Client: The target is a DUF2170 family protein: MDAVLQQRISEAGQRLAGQLGAFDVARIPGEVVVFKVEITGREELPIFITQADSQILCICYLWTESDIAPSRRTALLEAMLDLNIAIPLSSFGRIGDKYLIYGALACEAGADDLAQDLLALSDNAVDALEAMAEYLH

The starting nanobody is: QVQLVESGGGLVQPGRSLRLSCAASGYIGDFFRMAWYRQAPGKQRELVASIFINGVTNYADSVKGRFTISRDNGKNTVYLQMNSLKPEDTAVYYCNVRRSAYWGQGTQVTVSS

Modelled complex:
Amino acid sequence: MDAVLQQRISEAGQRLAGQLGAFDVARIPGEVVVFKVEITGREELPIFITQADSQILCICYLWTESDIAPSRRTALLEAMLDLNIAIPLSSFGRIGDKYLIYGALACEAGADDLAQDLLALSDNAVDALEAMAEYLH
Amino acid sequence: QVQLVESGGGLVQPGRSLRLSCAASGYIGDFFRMAWYRQAPGKQRELVASIFINGVTNYADSVKGRFTISRDNGKNTVYLQMNSLKPEDTAVYYCNVRRSAYWGQGTQVTVSS
């Protein structure tokens, strides 16, 4: 199960070689299966991939509560909600004090679907940092 | 599938203006970022300007104050108004959507005295 997902992630990276840098895929030790994907040229925006009951979840962390200019927090939150409909294949979310962008796929998704979602997610993460910079310190 | 069609390139004298257009077919409301890049002979492709659906814009230092990017979301079209053109602006200009995913065929801009 986790070896199959790791292979699909690696295959997705190979299919993206002309569009993104190389994938370095590593399993994070722990009870929950999580893969960390580092992309050459975007190492500060790693992607974490896990499989839950009915979905594969791909997550890129963007900023924390402490990164947000306090006077602009409400505007930032509203902008993230507004942008969710406009951002292809990814959406903003939050876990605890960490804000993120993520994509979700059916567990049966193959390397092609993963490649499309990971390409979008990585690009959207860079785009989000650029588009939302005015709200951050 | 997104298809990008650029127009508006040409040969102009220094100091003149051109307006580039790029019509995109694809998803309704899913063009978070649209951009113009350019590639001069023997050089790497470089960002000229980008615009996000929320109106945030970015420009290369070499074009700030002279070029303006804009978009018409109703037509899925991005524009580049290029004023005070210089010979160093000569390049093939490419429309880009989704940062790494979709590129137009390019339109030639030549600024020559």
């Amino acid at each position: 199960m986790d070896a199959v997902l790791q292979q699909r992630i690696s295959e997705a990276g190979q299919r993206l070689a002309g569009q993104l840098g190389a994938f370095d895929v590593a399993r994070i030790p722990g009870e929950v299966v999580v893969f960390k994907v580092e992309i050459t040229g975007r190492e500060e925006l790693p992607i974490f991939i896990t499989q839950a009951d009915s979905q594969i979840l791909c997550i890129c962390y963007l900023w924390t509560e402490s990164d947000i200019a306090p006077s602009r927090r409400t505007a930032l939150l509203e902008a993230m909600l507004d942008l969710n409909i406009a951002i292809p294949l990814s959406s903003f979310g939050r876990i605890g004090d960490k804000y993120l962008i993520y994509g979700a796929l059916a567990c049966e998704a193959g390397a092609d679907d993963l490649a499309q979602d990971l390409l979008a997610l990585s690009d959207n993460a860079v785009d989000a940092l650029e588009a939302m910079a005015e709200y951050l310190h | 599938q997104v298809q990008l069609v650029e127009s508006g390139g040409g040969l102009v004298q220094p100091g003149r203006s051109l307006r580039l257009s790029c019509a995109a077919s694809g998803y309704i409301g899913d063009f978070f970022r649209m951009a113009w890049y350019r590639q001069a002979p023997g050089k790497q492709r470089e960002l000229v300007a980008s615009i996000f659906i929320n109106g945030v814009t970015n420009y290369a230092d070499s074009v700030k104050g002279r070029f303006t990017i804009s978009r018409d979301n109703g037509k899925n079209t991005v524009y580049l108004q290029m004023n005070s053109l210089k010979p160093e602006d000569t390049a093939v200009y490419y429309c880009n959507v989704r940062r790494s995913a979709y590129w137009g065929q390019g339109t030639q801009v030549t600024v020559s005295s």

Consultant: Every structure and binding outcome here is a computed prediction, not a measurement.

Client: Numbering each chain sequentially, what do the binder substitutions D30W and R99I do in the first trial?

Consultant: Predicted affinity decreases sharply, and no reliable pose emerges. The binder's Asp30 only grazes the target, but its Arg99 forms salt bridges with target Asp127 and Glu130. Isoleucine cannot replace those, which may explain the loss.

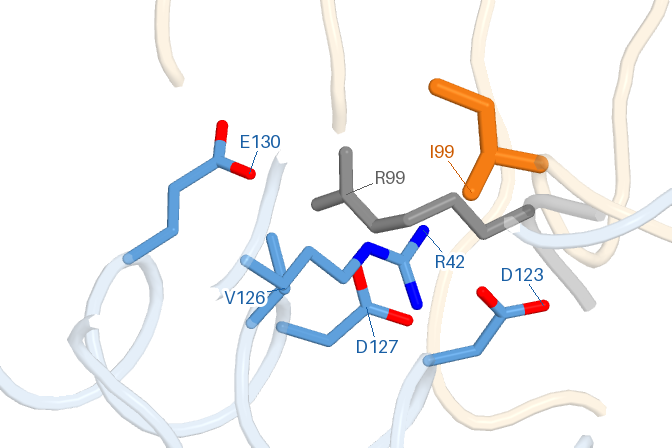
R99I near target Asp123, Asp127 and Glu130, with the old side chain gray, the new one orange and target residues blue. In every panel, a dashed line is a polar contact in that particular model; a bond that most other predictions lack is treated as absent in the text.

Client: What about F32W with A101Y?

Consultant: Predicted affinity increases, making this the incumbent. In CDR1, Trp32 keeps most of phenylalanine's packing, reaches target Ala86 and Pro88, and hydrogen-bonds to Asn124. In CDR3, Tyr101 rests against target Leu119, which alanine only brushes. Both larger rings plausibly cover more nonpolar surface.

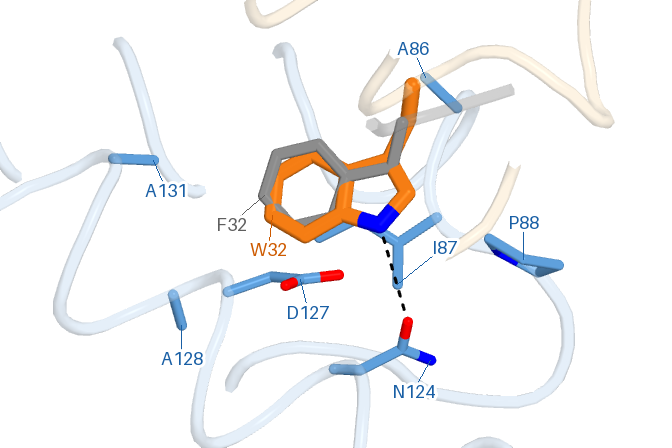
F32W beside target Ala86, Ile87, Pro88 and Asn124.

Client: And S50R with R98L?

Consultant: Predicted affinity decreases. In CDR2, Arg50 replaces serine's hydrogen bond to target Glu130 with a salt bridge, but binder Arg33 loses its own bridge there, so the arginines may compete. Leu98 also gives up arginine's contact with target Pro88.

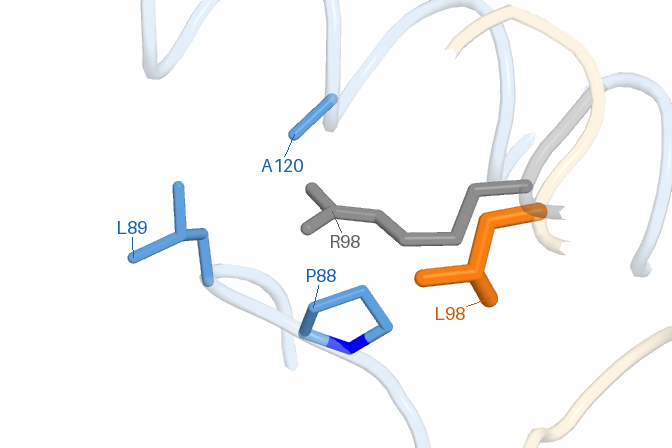
R98L near target Pro88, Leu89 and Ala120.

Client: How do W32I and S100H fare?

Consultant: There is a large decrease in predicted affinity, with no dependable pose. Isoleucine lacks the broad ring that spans target Leu83, Ile87 and Pro88, and histidine may not fit where the binder's small Ser100 hydrogen-bonds to target Asp123.

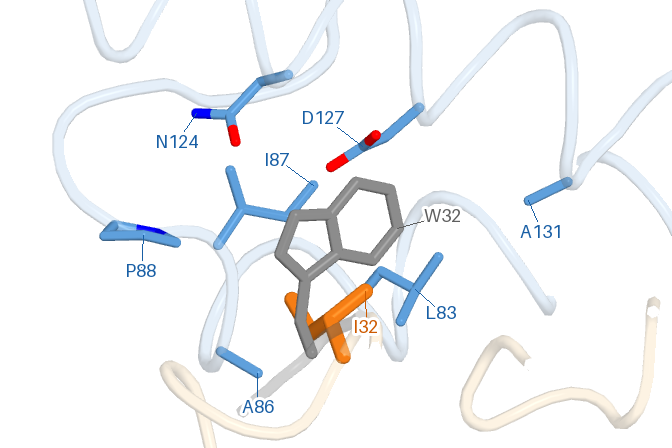
W32I among target Leu83, Ile87, Pro88 and Asn124.

Client: What follows from G29R and R33K?

Consultant: Predicted affinity decreases steeply. Binder position 29 makes no lasting contact either way, and Lys33 keeps arginine's bridges to target Asp127 and Glu130. The binder's Trp32 and Ser50 lose their links to target Ala131 and Glu130, respectively, but that hardly explains so large a drop.

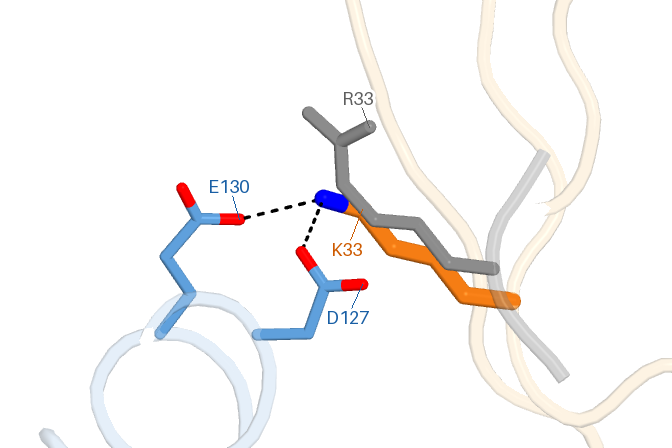
R33K facing target Asp127 and Glu130.

Client: Suppose R33K comes with F52L instead?

Consultant: That pair decreases predicted affinity. Lys33 again keeps both bridges. Leu52 holds target Ala131 and reaches Leu83, but loses phenylalanine's packing against Asp127 and Glu130, while binder Trp32 loses its bond to target Asn124. A phenyl ring may suit this helix face better.

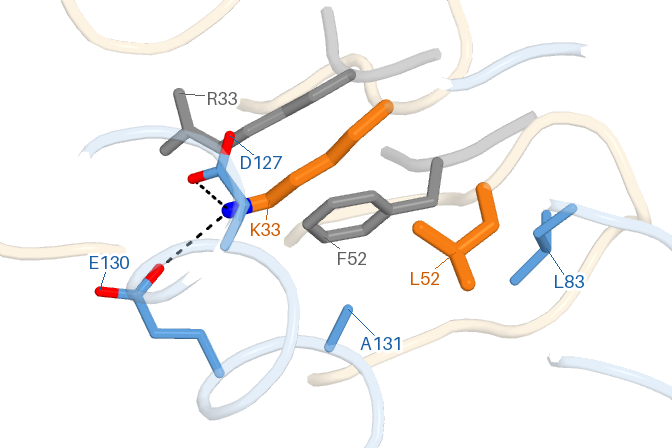
R33K and F52L with target Leu83, Asp127, Glu130 and Ala131.

Client: What happens with I53P and N54F?

Consultant: Predicted affinity increases, and both CDR2 substitutions join the incumbent. Pro53 keeps isoleucine's contact with target Ala86 and adds Leu83. Phe54 lies against target Asp82 as well as the Leu83 that asparagine touches. Proline may steady the loop while the ring extends its packing.

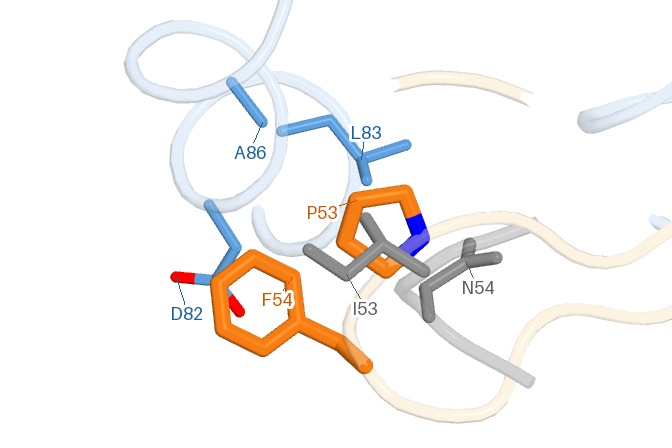
I53P and N54F beside target Asp82, Leu83 and Ala86.

Client: And P53V with R98P?

Consultant: Predicted affinity decreases greatly, and the binder cannot be placed with confidence. Valine removes the proline ring next to target Leu83 and Ala86, while proline replaces the arginine touching target Pro88. Either could reshape a binding loop.

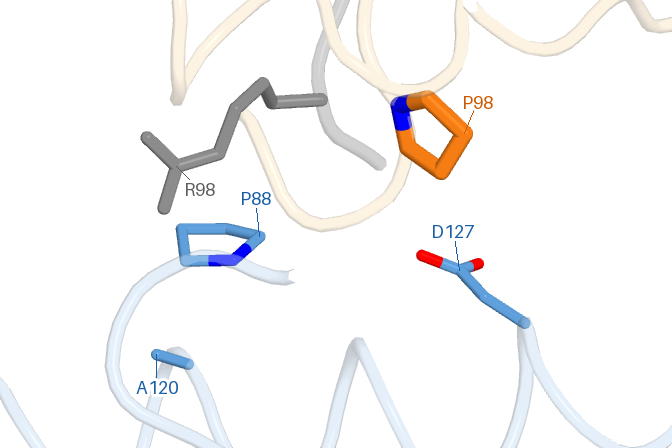
R98P laid onto the earlier design's pose, near target Pro88, Ala120 and Asp127.

Client: What does the trial of R33Y and F54G show?

Consultant: A large decrease in predicted affinity. Tyr33 still touches target Asp127 but, being neutral, forms neither of arginine's salt bridges. Gly54 has no side chain to cover target Asp82 and Leu83. Both losses probably matter.

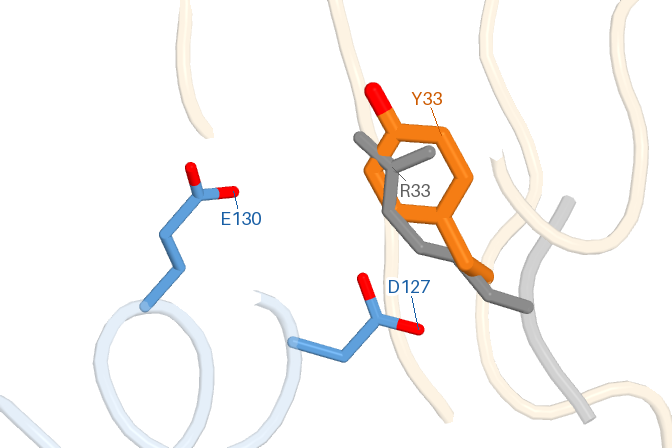
R33Y opposite target Asp127 and Glu130.

Client: How about W32Y and S50T?

Consultant: Together they decrease predicted affinity sharply. Of tryptophan's many target partners, Tyr32 retains only Pro88, and Thr50 merely skims target Glu130 where serine makes a hydrogen bond. An aromatic ring alone apparently does not guarantee tryptophan's fit.

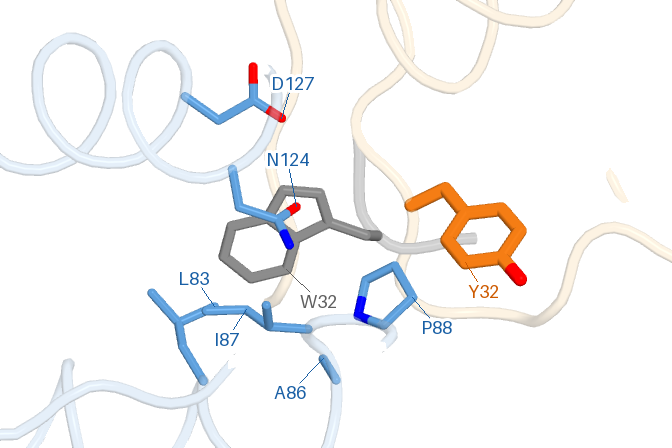
W32Y with target Leu83, Ile87, Pro88 and Asp127.

Client: What do S50D and F52W do?

Consultant: Predicted affinity decreases heavily, and the pose shifts. Asp50 loses serine's bond to target Glu130, plausibly through charge repulsion. Trp52 leaves target Glu130 and Ala131 and takes over Leu83, Ala86 and Ile87 from the binder's own Trp32.

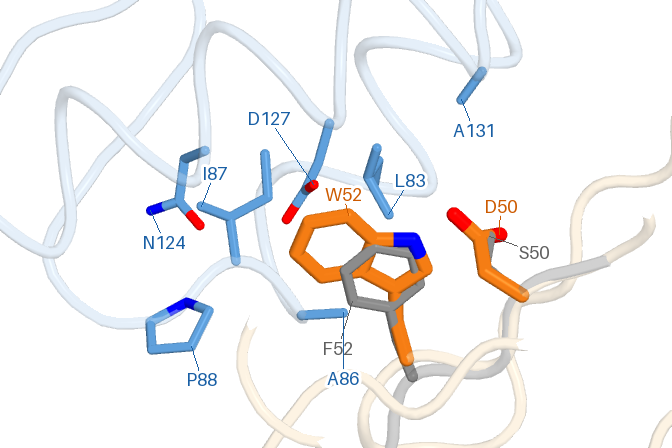
F52W and S50D near target Leu83, Ile87 and Asp127, with the old binder laid onto the new pose.

Client: And S50T paired with Y101F?

Consultant: The result is a large decrease in predicted affinity that local contacts do not explain. Thr50 keeps the bond to target Glu130, and Phe101 keeps target Leu119 while adding Ala120. Hydrogen bonds lost elsewhere may contribute: binder Trp32 to target Asp127, and binder Asn58 to the backbone of target Glu130.

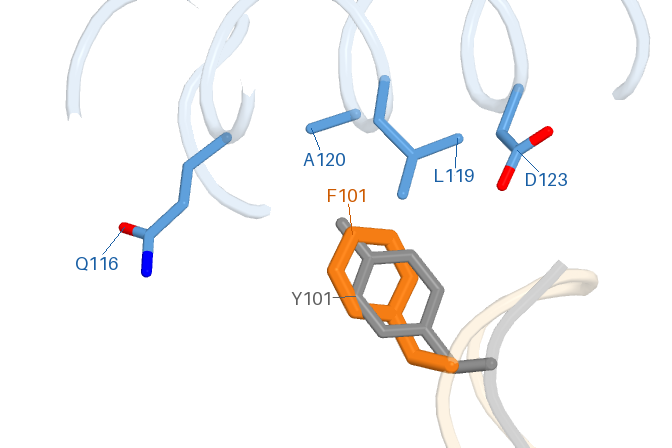
Y101F beside target Leu119, Ala120 and Asp123.

Client: What comes of F54Y and S100V?

Consultant: Predicted affinity decreases steeply, leaving no trustworthy pose. Valine lacks the hydroxyl that serine offers target Asp123, while tyrosine adds one to the ring beside target Asp82 and Leu83. Their effects cannot be separated.

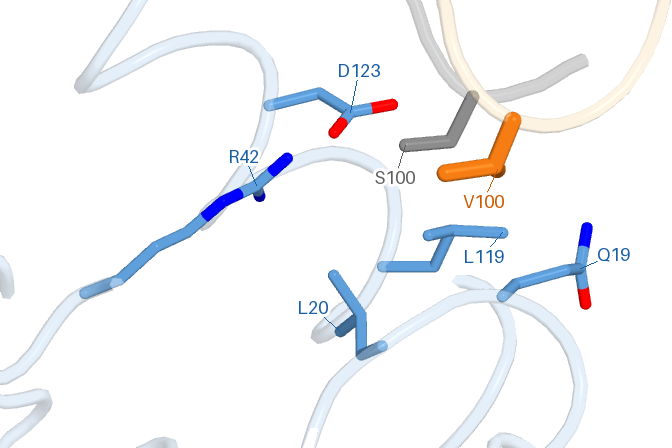
S100V laid onto the earlier design's pose, near target Gln19, Arg42 and Asp123.

Client: And F54M with S100D, at the same positions?

Consultant: Predicted affinity decreases. Met54 keeps target Asp82 but lets go of Leu83. Asp100 loses both hydrogen bonds to target Asp123 and scarcely reaches Arg42, perhaps because the two aspartates repel each other.

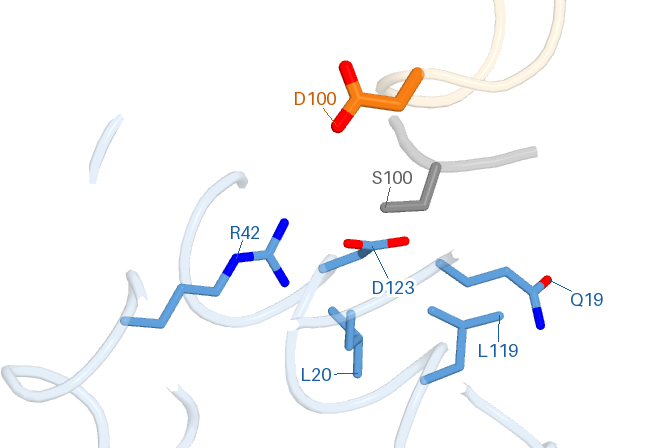
S100D near target Arg42, Leu119 and Asp123.

Client: How do V56I and R98G turn out?

Consultant: They increase predicted affinity, and both enter the incumbent. Ile56 in CDR2 touches target Ala131, as valine does. Gly98 in CDR3 gives up target Pro88 and only grazes Asp123. Meanwhile binder Trp32 trades target Ala86 for Ala128, Ala131 and a hydrogen bond to Asn124, so the benefit may be indirect, through better seating of that ring.

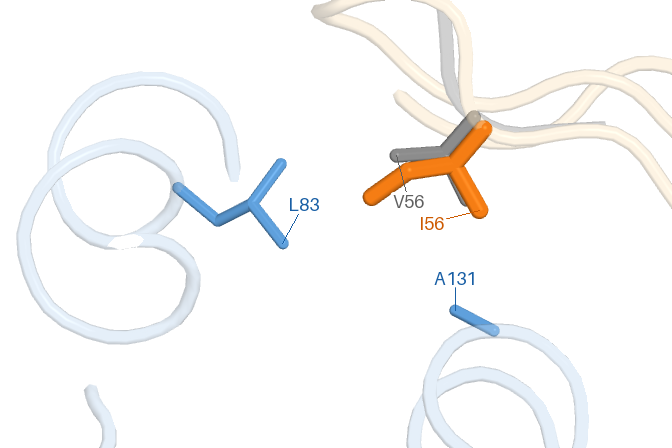
V56I with target Leu83 and Ala131.

Client: What about S100H and Y101R?

Consultant: Here predicted affinity decreases. His100 loses the hydrogen bonds that serine makes to target Arg42 and Asp123 in the incumbent, and Arg101 only brushes target Leu119, a nonpolar side chain that probably suits tyrosine's ring better.

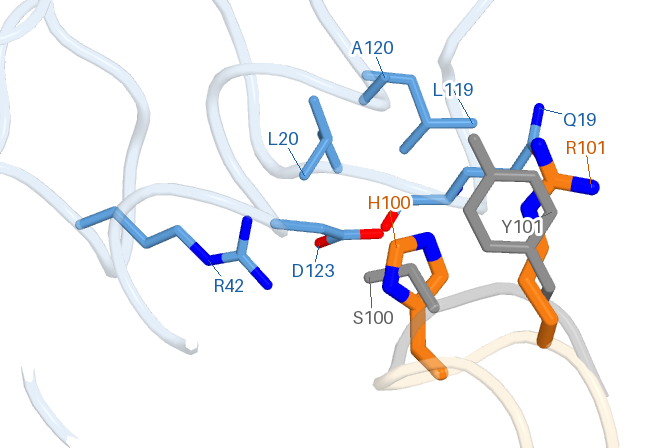
S100H and Y101R near target Arg42, Leu119 and Asp123.

Client: What is the effect of W32F and F54N?

Consultant: Restoring these starting residues decreases predicted affinity greatly. Phe32 holds none of tryptophan's contacts steadily, Asn54 keeps target Leu83 but not Asp82, and binder Pro53 slips off that leucine. Phe32 packs well in the starting design, so its fit seems to depend on its surroundings.

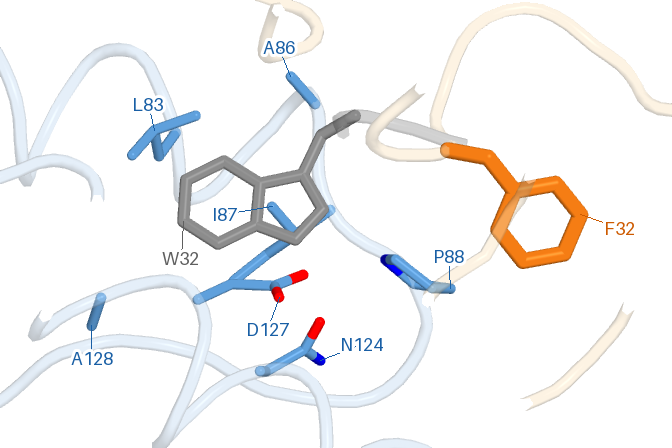
W32F among target Leu83, Ile87, Asn124 and Asp127.

Client: And D30E with F52W?

Consultant: Predicted affinity decreases sharply. Glu30 loses aspartate's faint contact with target Ala86 and Pro88. Trp52 keeps target Asp127 but loses Glu130 and Ala131. Both trials with Trp52 suggest it is too bulky here, though neither isolates it.

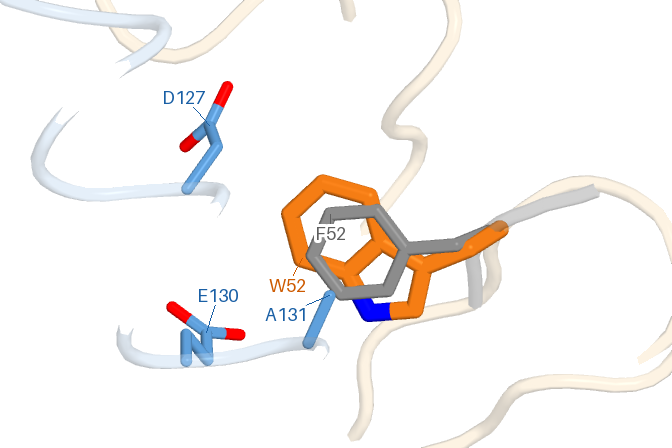
F52W facing target Asp127, Glu130 and Ala131.

Client: Which design is best overall?

Consultant: The incumbent carrying F32W, I53P, N54F, V56I, R98G and A101Y, with a large increase in predicted affinity over the start. Its sequence is: QVQLVESGGGLVQPGRSLRLSCAASGYIGDFWRMAWYRQAPGKQRELVASIFPFGITNYADSVKGRFTISRDNGKNTVYLQMNSLKPEDTAVYYCNVGRSYYWGQGTQVTVSS

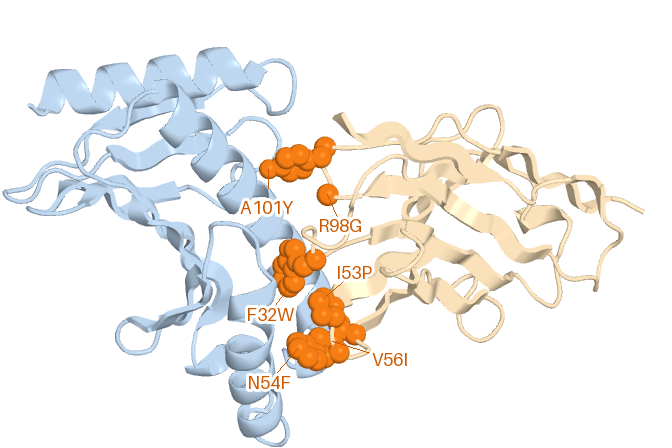
The whole final complex, with the target pale blue, the binder pale orange and side chains that differ from the start as orange spheres.

Client: What does this target want from a binder?

Consultant: The substitutions come in pairs, so preferences at single positions are inferences. The predictions favor close nonpolar packing: binder Trp32 across target Leu83, Ile87 and Pro88, with Pro53 and Phe54 also covering that leucine. They favor binder Phe52 and Ile56 at target Ala131, and binder Tyr101 at target Leu119.

Along the target's acidic helix, they favor positive charges and small hydrogen-bond donors. Binder Arg33 and Arg99 pair with target Asp127 and Glu130, binder Ser50 and Asn58 bond to that glutamate, and binder Ser100 bonds to target Asp123. Binder position 98 can do without a side chain.

The predictions disfavor designs that neutralize Arg33 or Arg99, put larger or acidic residues at 50 or 100, shrink Trp32, or resize Phe52 or Phe54. Even conservative substitutions deserve caution, because they can keep their own contacts while neighboring ones disappear.